# Substitutions in a nanobody against a RelE/ParE family toxin

The target is a type II toxin-antitoxin system RelE/ParE family toxin from a Flavobacteriales bacterium.

Target sequence: MTLEVSTSARQRLLGIWKRIRDGSSVERAEKVEERLLLRANELLAEPLKGPPEPHLAELNEGHRFLLLGRYKIIYRIIGEVIHITDFFDTKQHPSRMRG

Starting nanobody, numbered sequentially along the chain: QVQLVESGGGLVQAGGSLRLSCGASGTIFILDEMGWYRQASGKQRELVASINSLGETKYADSVKGRFTISRDNAKNTVYLQMNSLKPEDTAVYYCKATYFIARGEIDYWGQGTQVTVSS

Modelled complex:
Amino acid sequence: MTLEVSTSARQRLLGIWKRIRDGSSVERAEKVEERLLLRANELLAEPLKGPPEPHLAELNEGHRFLLLGRYKIIYRIIGEVIHITDFFDTKQHPSRMRG
Amino acid sequence: QVQLVESGGGLVQAGGSLRLSCGASGTIFILDEMGWYRQASGKQRELVASINSLGETKYADSVKGRFTISRDNAKNTVYLQMNSLKPEDTAVYYCKATYFIARGEIDYWGQGTQVTVSS
């Protein structure tokens, strides 16, 4: 299995990184980024580890999530590829979540 | 950190075959792409082949139909099968791995393995 990070999810992680940099420091932004990416890598060994994502259930595309602090890592599995579709800040309204 | 270990280089007669392998080790972020580059004496390093996380491949025109890149995801290993080798394929072959981070990408390079094709 491999991990693929969508263009949308890449933009979201960059947004998170920039907000933490601006509100705290580059060092803090890099530490949060590292934790998120290491959390996502756990899926290579345990792809079904995250529960179904209820806010995306209407799409019927098998979206799941992992929690890390206030963030969700949104993903789905297609064949041998784990697609990360969002790094979602749970302080935002769920309608902003991307599938 | 990430370490790339290359193997499979050597001396071979024209028309022969070699298989290069490159294993990635260490705690890693998200692996986007692995590939092979080569540098012949007195020339610039050039892309030979790459494979991304979707299984999409790219090849240099000079190797299309002769070389095949593949990946074993369980071993974090990329392979380059080199068939119908020519003297102009003689070069040091380098493995490259590209990882996703928020600010873009980080590249890691192997130390290189010599491939020599005699006529």
């Amino acid at each position: 299995m491999t991990l693929e990070v969508s263009t949308s999810a890449r933009q979201r992680l960059l947004g998170i990184w920039k907000r933490i940099r601006d509100g705290s420091s580059v060092e803090r932004a890099e530490k949060v980024e590292e934790r998120l990416l290491l959390r996502a890598n756990e899926l290579l060994a345990e792809p079904l580890k995250g529960p179904p994502e209820p806010h995306l259930a209407e799409l019927n595309e098998g979206h799941r999530f992992l929690l890390l602090g206030r963030y969700k890592i949104i993903y789905r599995i297609i064949g041998e590829v784990i697609h990360i579709t969002d790094f979602f800040d749970t302080k935002q309204h769920p309608s902003r979540m991307r599938g | 950190q990430v370490q790339l270990v290359e193997s499979g280089g050597g001396l071979v007669q024209a028309g022969g075959s070699l298989r290069l392998s490159c294993g990635a080790s260490g705690t890693i972020f998200i692996l986007d792409e692995m590939g092979w580059y080569r540098q012949a004496s007195g020339k610039q390093r050039e892309l030979v082949a790459s494979i991304n996380s979707l299984g999409e491949t790219k090849y240099a025109d000079s190797v299309k139909g002769r070389f095949t890149i593949s990946r074993d995801n369980a071993k974090n290993t990329v392979y380059l099968q080199m068939n119908s080798l020519k003297p102009e394929d003689t070069a040091v072959y380098y493995c490259k791995a590209t990882y996703f981070i928020a600010r873009g990408e980080i590249d890691y390079w192997g130390q290189g393995t010599q491939v020599t094709v005699s006529s």

All structures and outcomes here are computed predictions that have not been checked by experiment.

## Step 1: I to F at position 30, I to L at 101, A to E at 102

Q: How do these CDR1 and CDR3 substitutions compare with the starting nanobody, the first parent sequence?

A: They are predicted to be very harmful and are dropped. F30 adds contacts with target A40 and N41, but position 102 trades target L13, W17 and E33 for R10 and L14, and the binder shifts. Glutamate may fit poorly beside acidic E33, though its effect is not isolated.

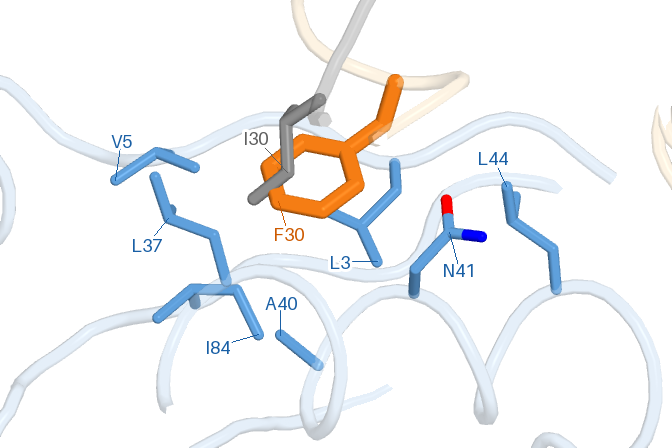
I to F at position 30, old side chain gray and new orange, with target residues including L3, V5 and L37 in blue. Each close-up shows one of several predicted models, with close polar atoms joined by dashes; some don't hold up in repeat predictions, and the text doesn't count them.

## Step 2: F to W at position 29, F to L at 100, R to K at 103

Q: What happens when three contacting loop residues become chemical relatives?

A: The variant is predicted to bind much more weakly, so the parent sequence stays. The original residues touch target V5, R10, L13, W17, L37 and N41. The variant cannot be placed reliably, leaving the cause unclear.

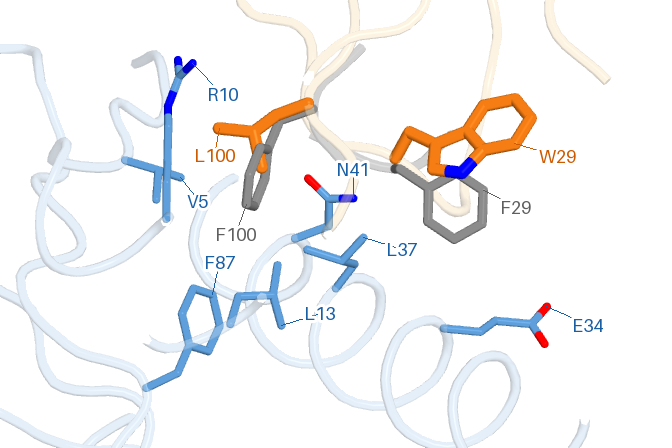
F to L at position 100 and F to W at 29, with target V5, R10 and L37.

## Step 3: F to S at position 29, D to W at 32, F to D at 100

Q: What comes of redistributing aromatic and polar groups across CDR1 and CDR3?

A: Much weaker binding is predicted, and nothing is kept. No dependable pose emerges. Removing two rings from target L37 and the salt bridge to target R10 plausibly costs both hydrophobic and electrostatic attraction.

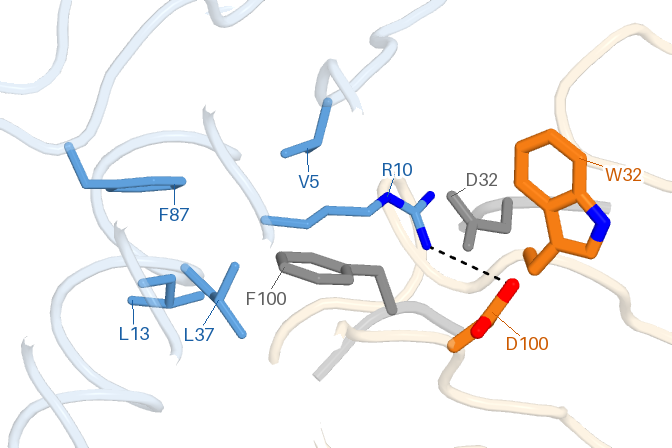
F to D at position 100 and D to W at 32, with target R10, L13 and L37.

## Step 4: D to N at position 32, I to T at 101

Q: How do neutral polar residues fare in these loops?

A: The pair is predicted to be harmful and is set aside. N32 has no lasting contact to replace the salt bridge with target R10, while position 101 remains peripheral. Binder R103 gains a bridge to target E33, apparently without compensating.

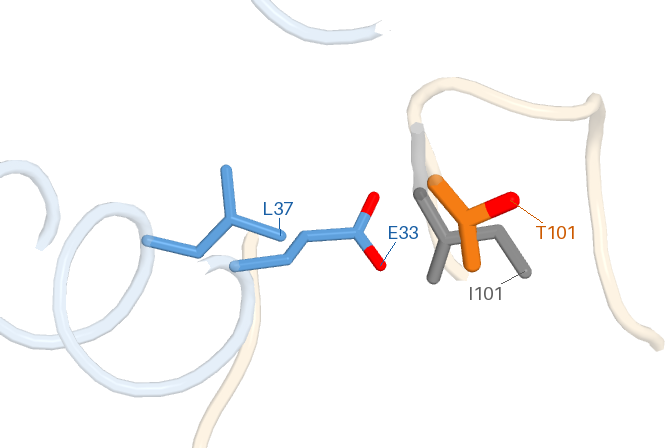
I to T at position 101, with target E33 and L37.

## Step 5: I to F at position 28, F to L at 100, I to T at 101

Q: What if CDR1 gains a ring while CDR3 becomes less bulky?

A: This variant is predicted to bind more tightly and becomes the parent sequence. F28 keeps the backbone hydrogen bond to target N41 and adds packing along the target helix at E33, E34, L37 and L38. L100 retains target V5 and R10 but gives up L13 and L37, T101 stays marginal, and binder E105 forms a salt bridge with R10. The ring's broad coverage may explain the gain, but the three substitutions are not separated.

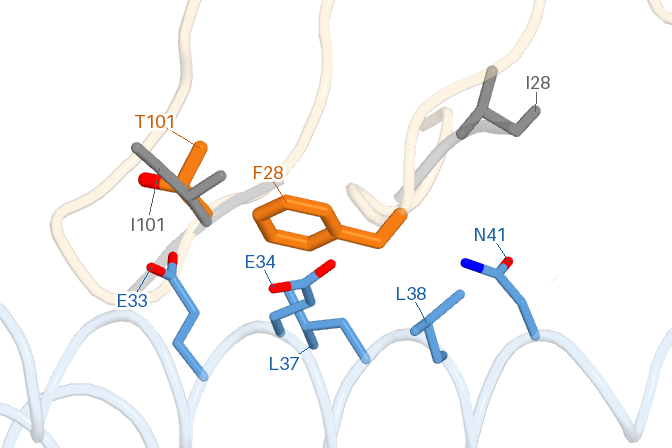
I to F at position 28 and I to T at 101, with target E33, E34, L37 and L38.

## Step 6: F to W at position 28

Q: Does a larger ring suit this CDR1 site?

A: Tryptophan is predicted to be very harmful, so F28 stays. No trustworthy pose is found. The double ring may not fit where phenylalanine lies against the target helix.

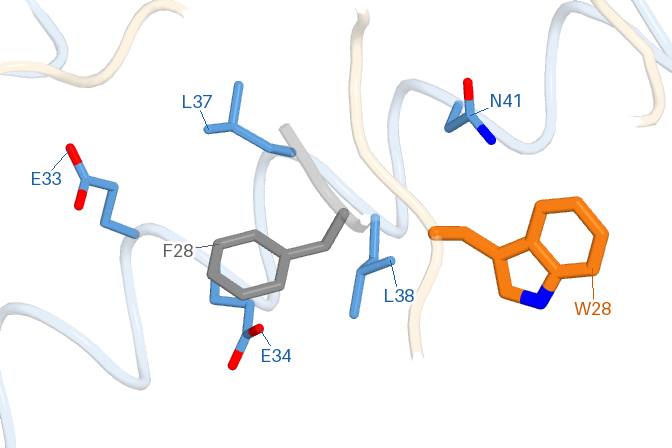
F to W at position 28, with target E34, L37 and L38.

## Step 7: F to I at position 28, D to E at 32, T to I at 101

Q: What follows from restoring two isoleucines and lengthening the CDR1 acid?

A: Binding is predicted to weaken, and the parent sequence stands. E32 preserves the bridge to target R10 and I101 remains peripheral, but I28 reaches only target E34. Reduced helix coverage is the likeliest cost.

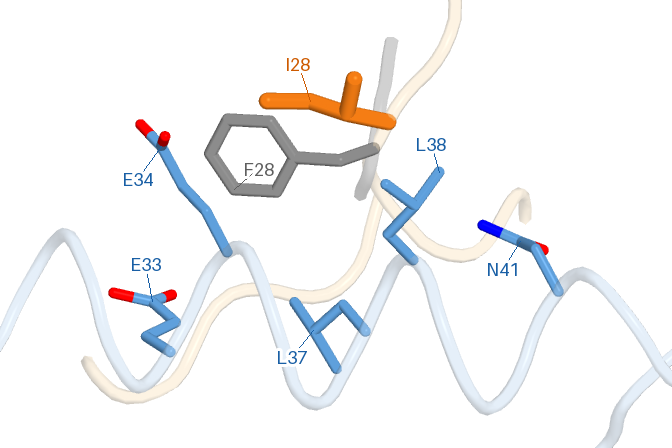
F to I at position 28, with target E34, L37 and L38.

## Step 8: F to G at position 28

Q: What if this CDR1 side chain is removed?

A: The variant is predicted to bind far more weakly and is discarded. Its placement is uncertain. Glycine has nothing to lay against target L37 and L38, and may also loosen the loop.

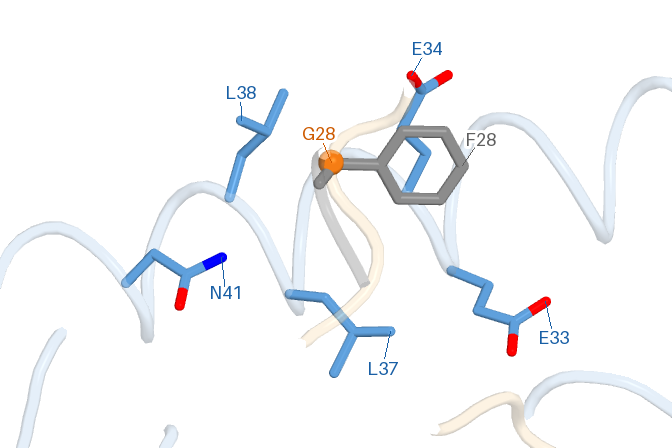
F to G at position 28, with target L37, L38 and N41.

## Step 9: D to Q at position 32

Q: How does a longer, neutral amide compare with this CDR1 acid?

A: Glutamine is predicted to be helpful and is carried forward. The salt bridge to target R10 becomes a hydrogen bond, and Q32 also bonds to the target L3 backbone. Binder S53 gains a hydrogen bond to target E4. Glutamine's reach may allow contacts that the shorter asparagine misses in step 4.

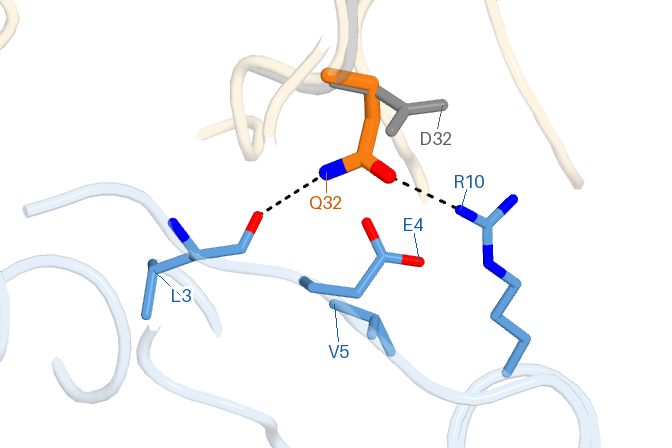
D to Q at position 32, with target L3, E4 and R10.

## Step 10: F to L at position 28, T to V at 101

Q: How do aliphatic side chains fare at these CDR1 and CDR3 sites?

A: Together they are predicted to be harmful, and neither is kept. L28 holds target E34 and L38 but loses E33, L37 and the N41 hydrogen bond, while V101 only grazes the surface. Those losses probably outweigh a new salt bridge between binder R103 and target E30.

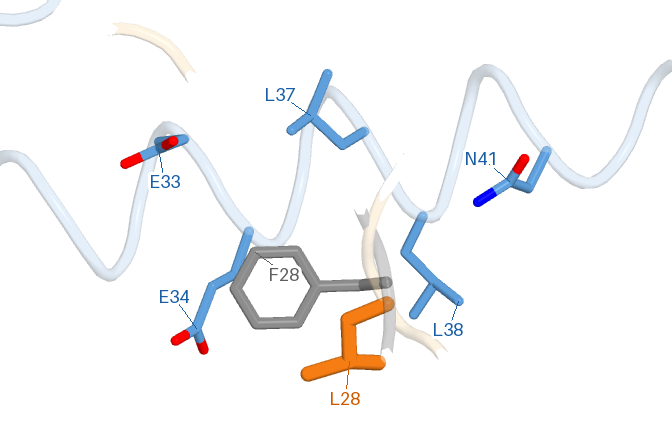
F to L at position 28, with target E34, L37 and L38.

## Step 11: F to L at position 29

Q: Does the neighbouring CDR1 ring matter?

A: Replacing it is predicted to be harmless, with no clear gain, so the parent sequence is unchanged. F29 only brushes target E33, L37 and N41. L29 bonds to N41 through its backbone, which requires no ring.

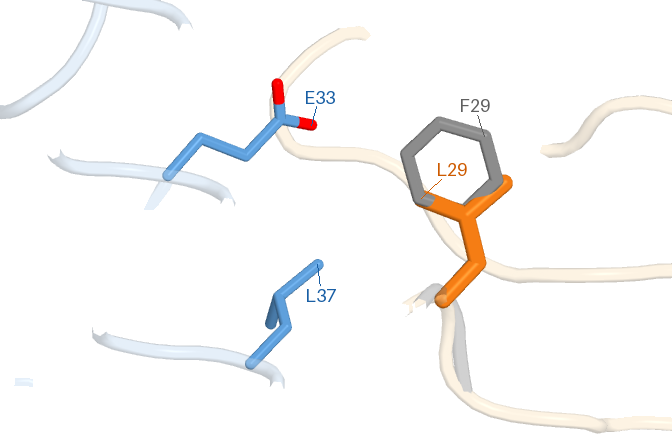
F to L at position 29, with target E33 and L37.

## Step 12: F to L at position 29, G to H at 55

Q: What if the same substitution comes with a histidine in CDR2?

A: The pair is predicted to bind more tightly, and both enter the parent sequence. Where G55 has no lasting contact, H55 hydrogen-bonds to target T2 and rests against T2 and E80, although binder L54 loses target V81. L29 again bonds to target N41. Since L29 alone changes little, histidine probably supplies the gain.

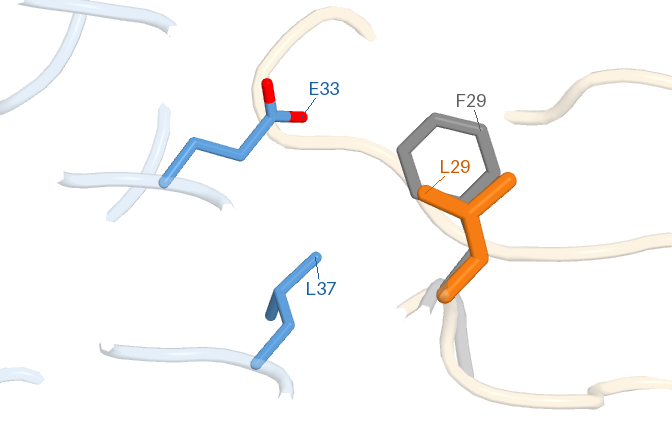
F to L at position 29, beside target E33 and L37.

## Step 13: L to Y at position 31, T to D at 101

Q: What happens at two loop positions with little target contact?

A: The substitutions are predicted to be very harmful and are dropped. L31 originally skims target L3, and T101 skims target L13, E33 and L37. Aspartate might repel E33, or tyrosine might disturb CDR1, but there is no reliable pose to tell.

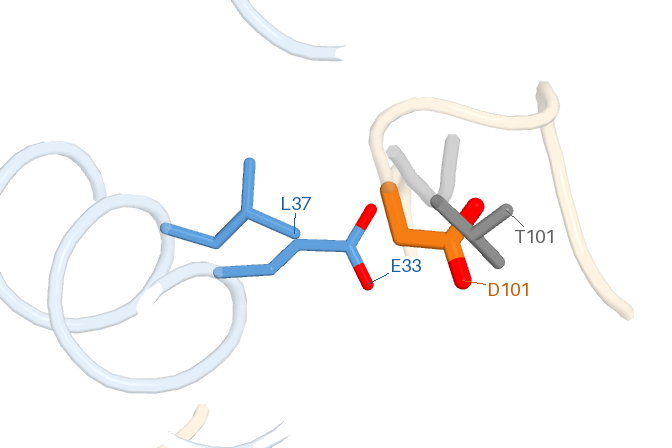
T to D at position 101, with target E33 and L37.

## Step 14: S to D at position 53

Q: How does an acid fare in CDR2?

A: Far weaker binding is predicted, so S53 remains. D53 loses serine's hydrogen bonds with target T2 and E4. Binder H55 also lets go of T2, and F28 of target E33. Repulsion from E4 plausibly pushes CDR2 off the target strand.

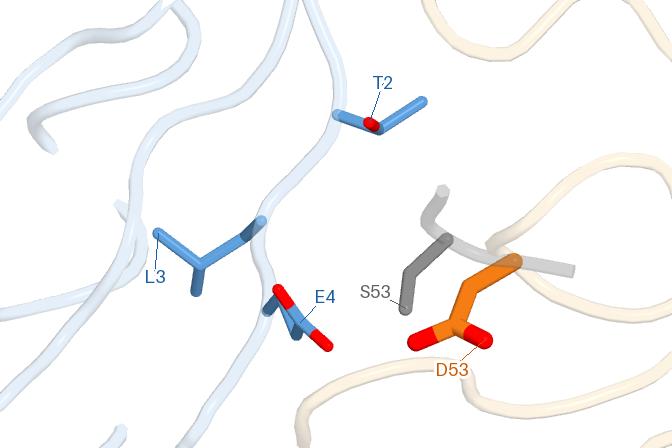
S to D at position 53, with target T2, L3 and E4.

## Step 15: I to D at position 30, S to T at 53

Q: What about a charge in CDR1 with an extra methyl in CDR2?

A: This combination is predicted to be very harmful and is not retained. The complex cannot be modelled with confidence. Aspartate probably suits the hydrophobic target residues L3, V5 and L37 poorly, though threonine could also crowd the strand.

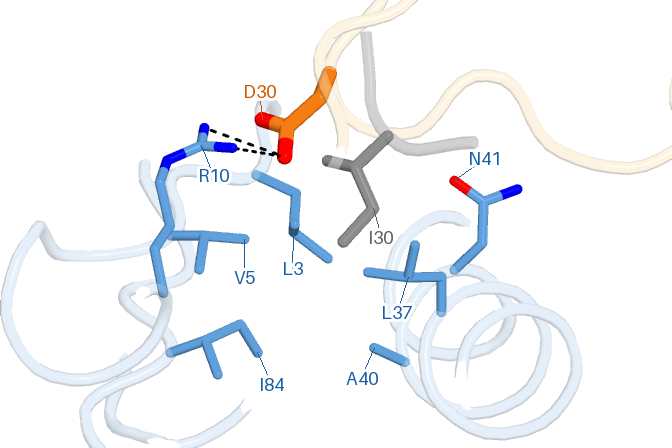
I to D at position 30, with target L3, V5 and L37.

## Step 16: L to A at position 31

Q: What does trimming this CDR1 leucine do?

A: The variant is predicted to bind much more weakly, and L31 stays. No convincing pose results. Leucine's faint contact with target L3 does not explain this; it may instead support the loop's shape.

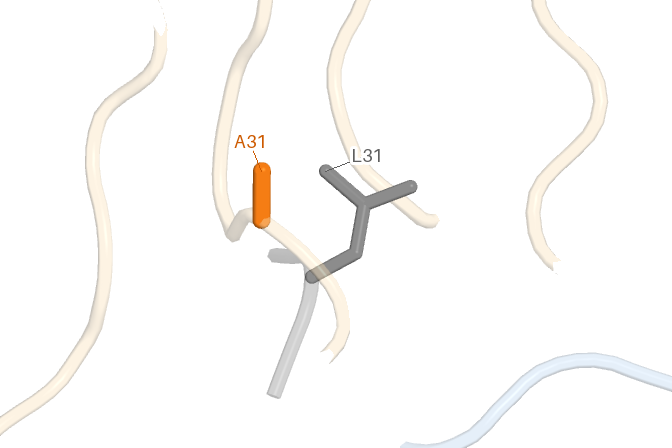
L to A at position 31, with no target residue near enough to draw.

## Step 17: F to A at position 28, L to Y at 54, R to H at 103

Q: What is the effect of one substitution in each CDR?

A: The set is predicted to be very harmful, leaving the parent sequence in place. The original residues meet the target's helix around L37, its E4 and its W17, respectively. The variant has no reliable placement. Losing F28 fits earlier results, but the other substitutions may contribute.

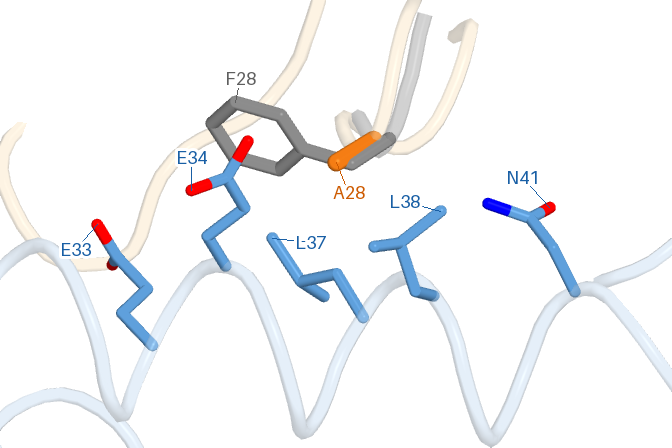
F to A at position 28, with target E34, L37 and L38.

## Step 18: I to T at position 30

Q: Can a smaller, polar branched residue serve here in CDR1?

A: Threonine is predicted to weaken binding greatly, so I30 is kept. The variant's pose is uncertain, but a hydroxyl and less hydrocarbon probably make a poor match for target L3, V5 and L37.

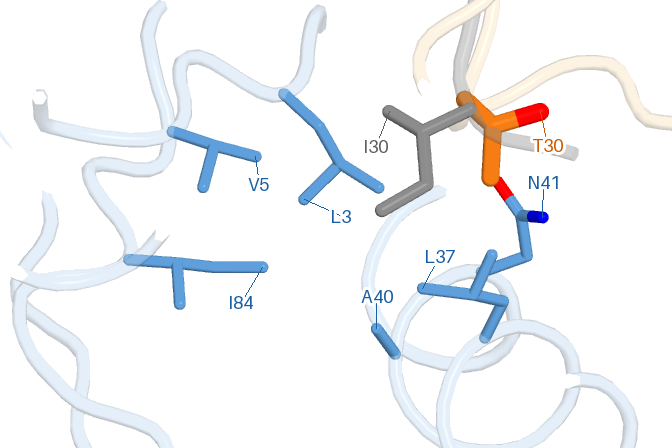
I to T at position 30, laid onto the parent sequence's pose, with target L3, V5 and L37.

## The resulting nanobody

The best design comes from step 12 and carries F28, L29, Q32, H55, L100 and T101. It is predicted to bind far more tightly than the start, with a confidently modelled interface.

Final sequence: QVQLVESGGGLVQAGGSLRLSCGASGTFLILQEMGWYRQASGKQRELVASINSLHETKYADSVKGRFTISRDNAKNTVYLQMNSLKPEDTAVYYCKATYLTARGEIDYWGQGTQVTVSS

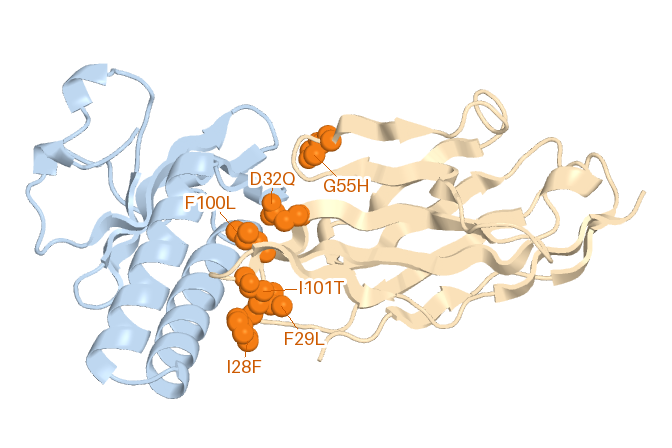
The final complex, target pale blue and binder pale orange, with side chains that differ from the start as orange spheres.

## What this target wants

In CDR1, the predictions favor phenylalanine at 28 along the target helix, hydrophobic isoleucine at 30 against target L3, V5 and L37, and glutamine at 32 hydrogen-bonding to target R10. Leucine at 31 is favored despite little contact, while 29 needs no ring.

In CDR2, they favor small, neutral serine at 53 beside target T2 and E4, and histidine at 55 reaching target T2 and E80. In CDR3, the favored design places L100 on target V5 and R10, A102 and R103 against target W17, and E105 opposite R10, although none is tested alone.

The predictions argue against enlarging or shrinking F28, making position 30 polar, trimming L31, and placing acids near target glutamates, most clearly at binder position 53 and possibly at 101 and 102.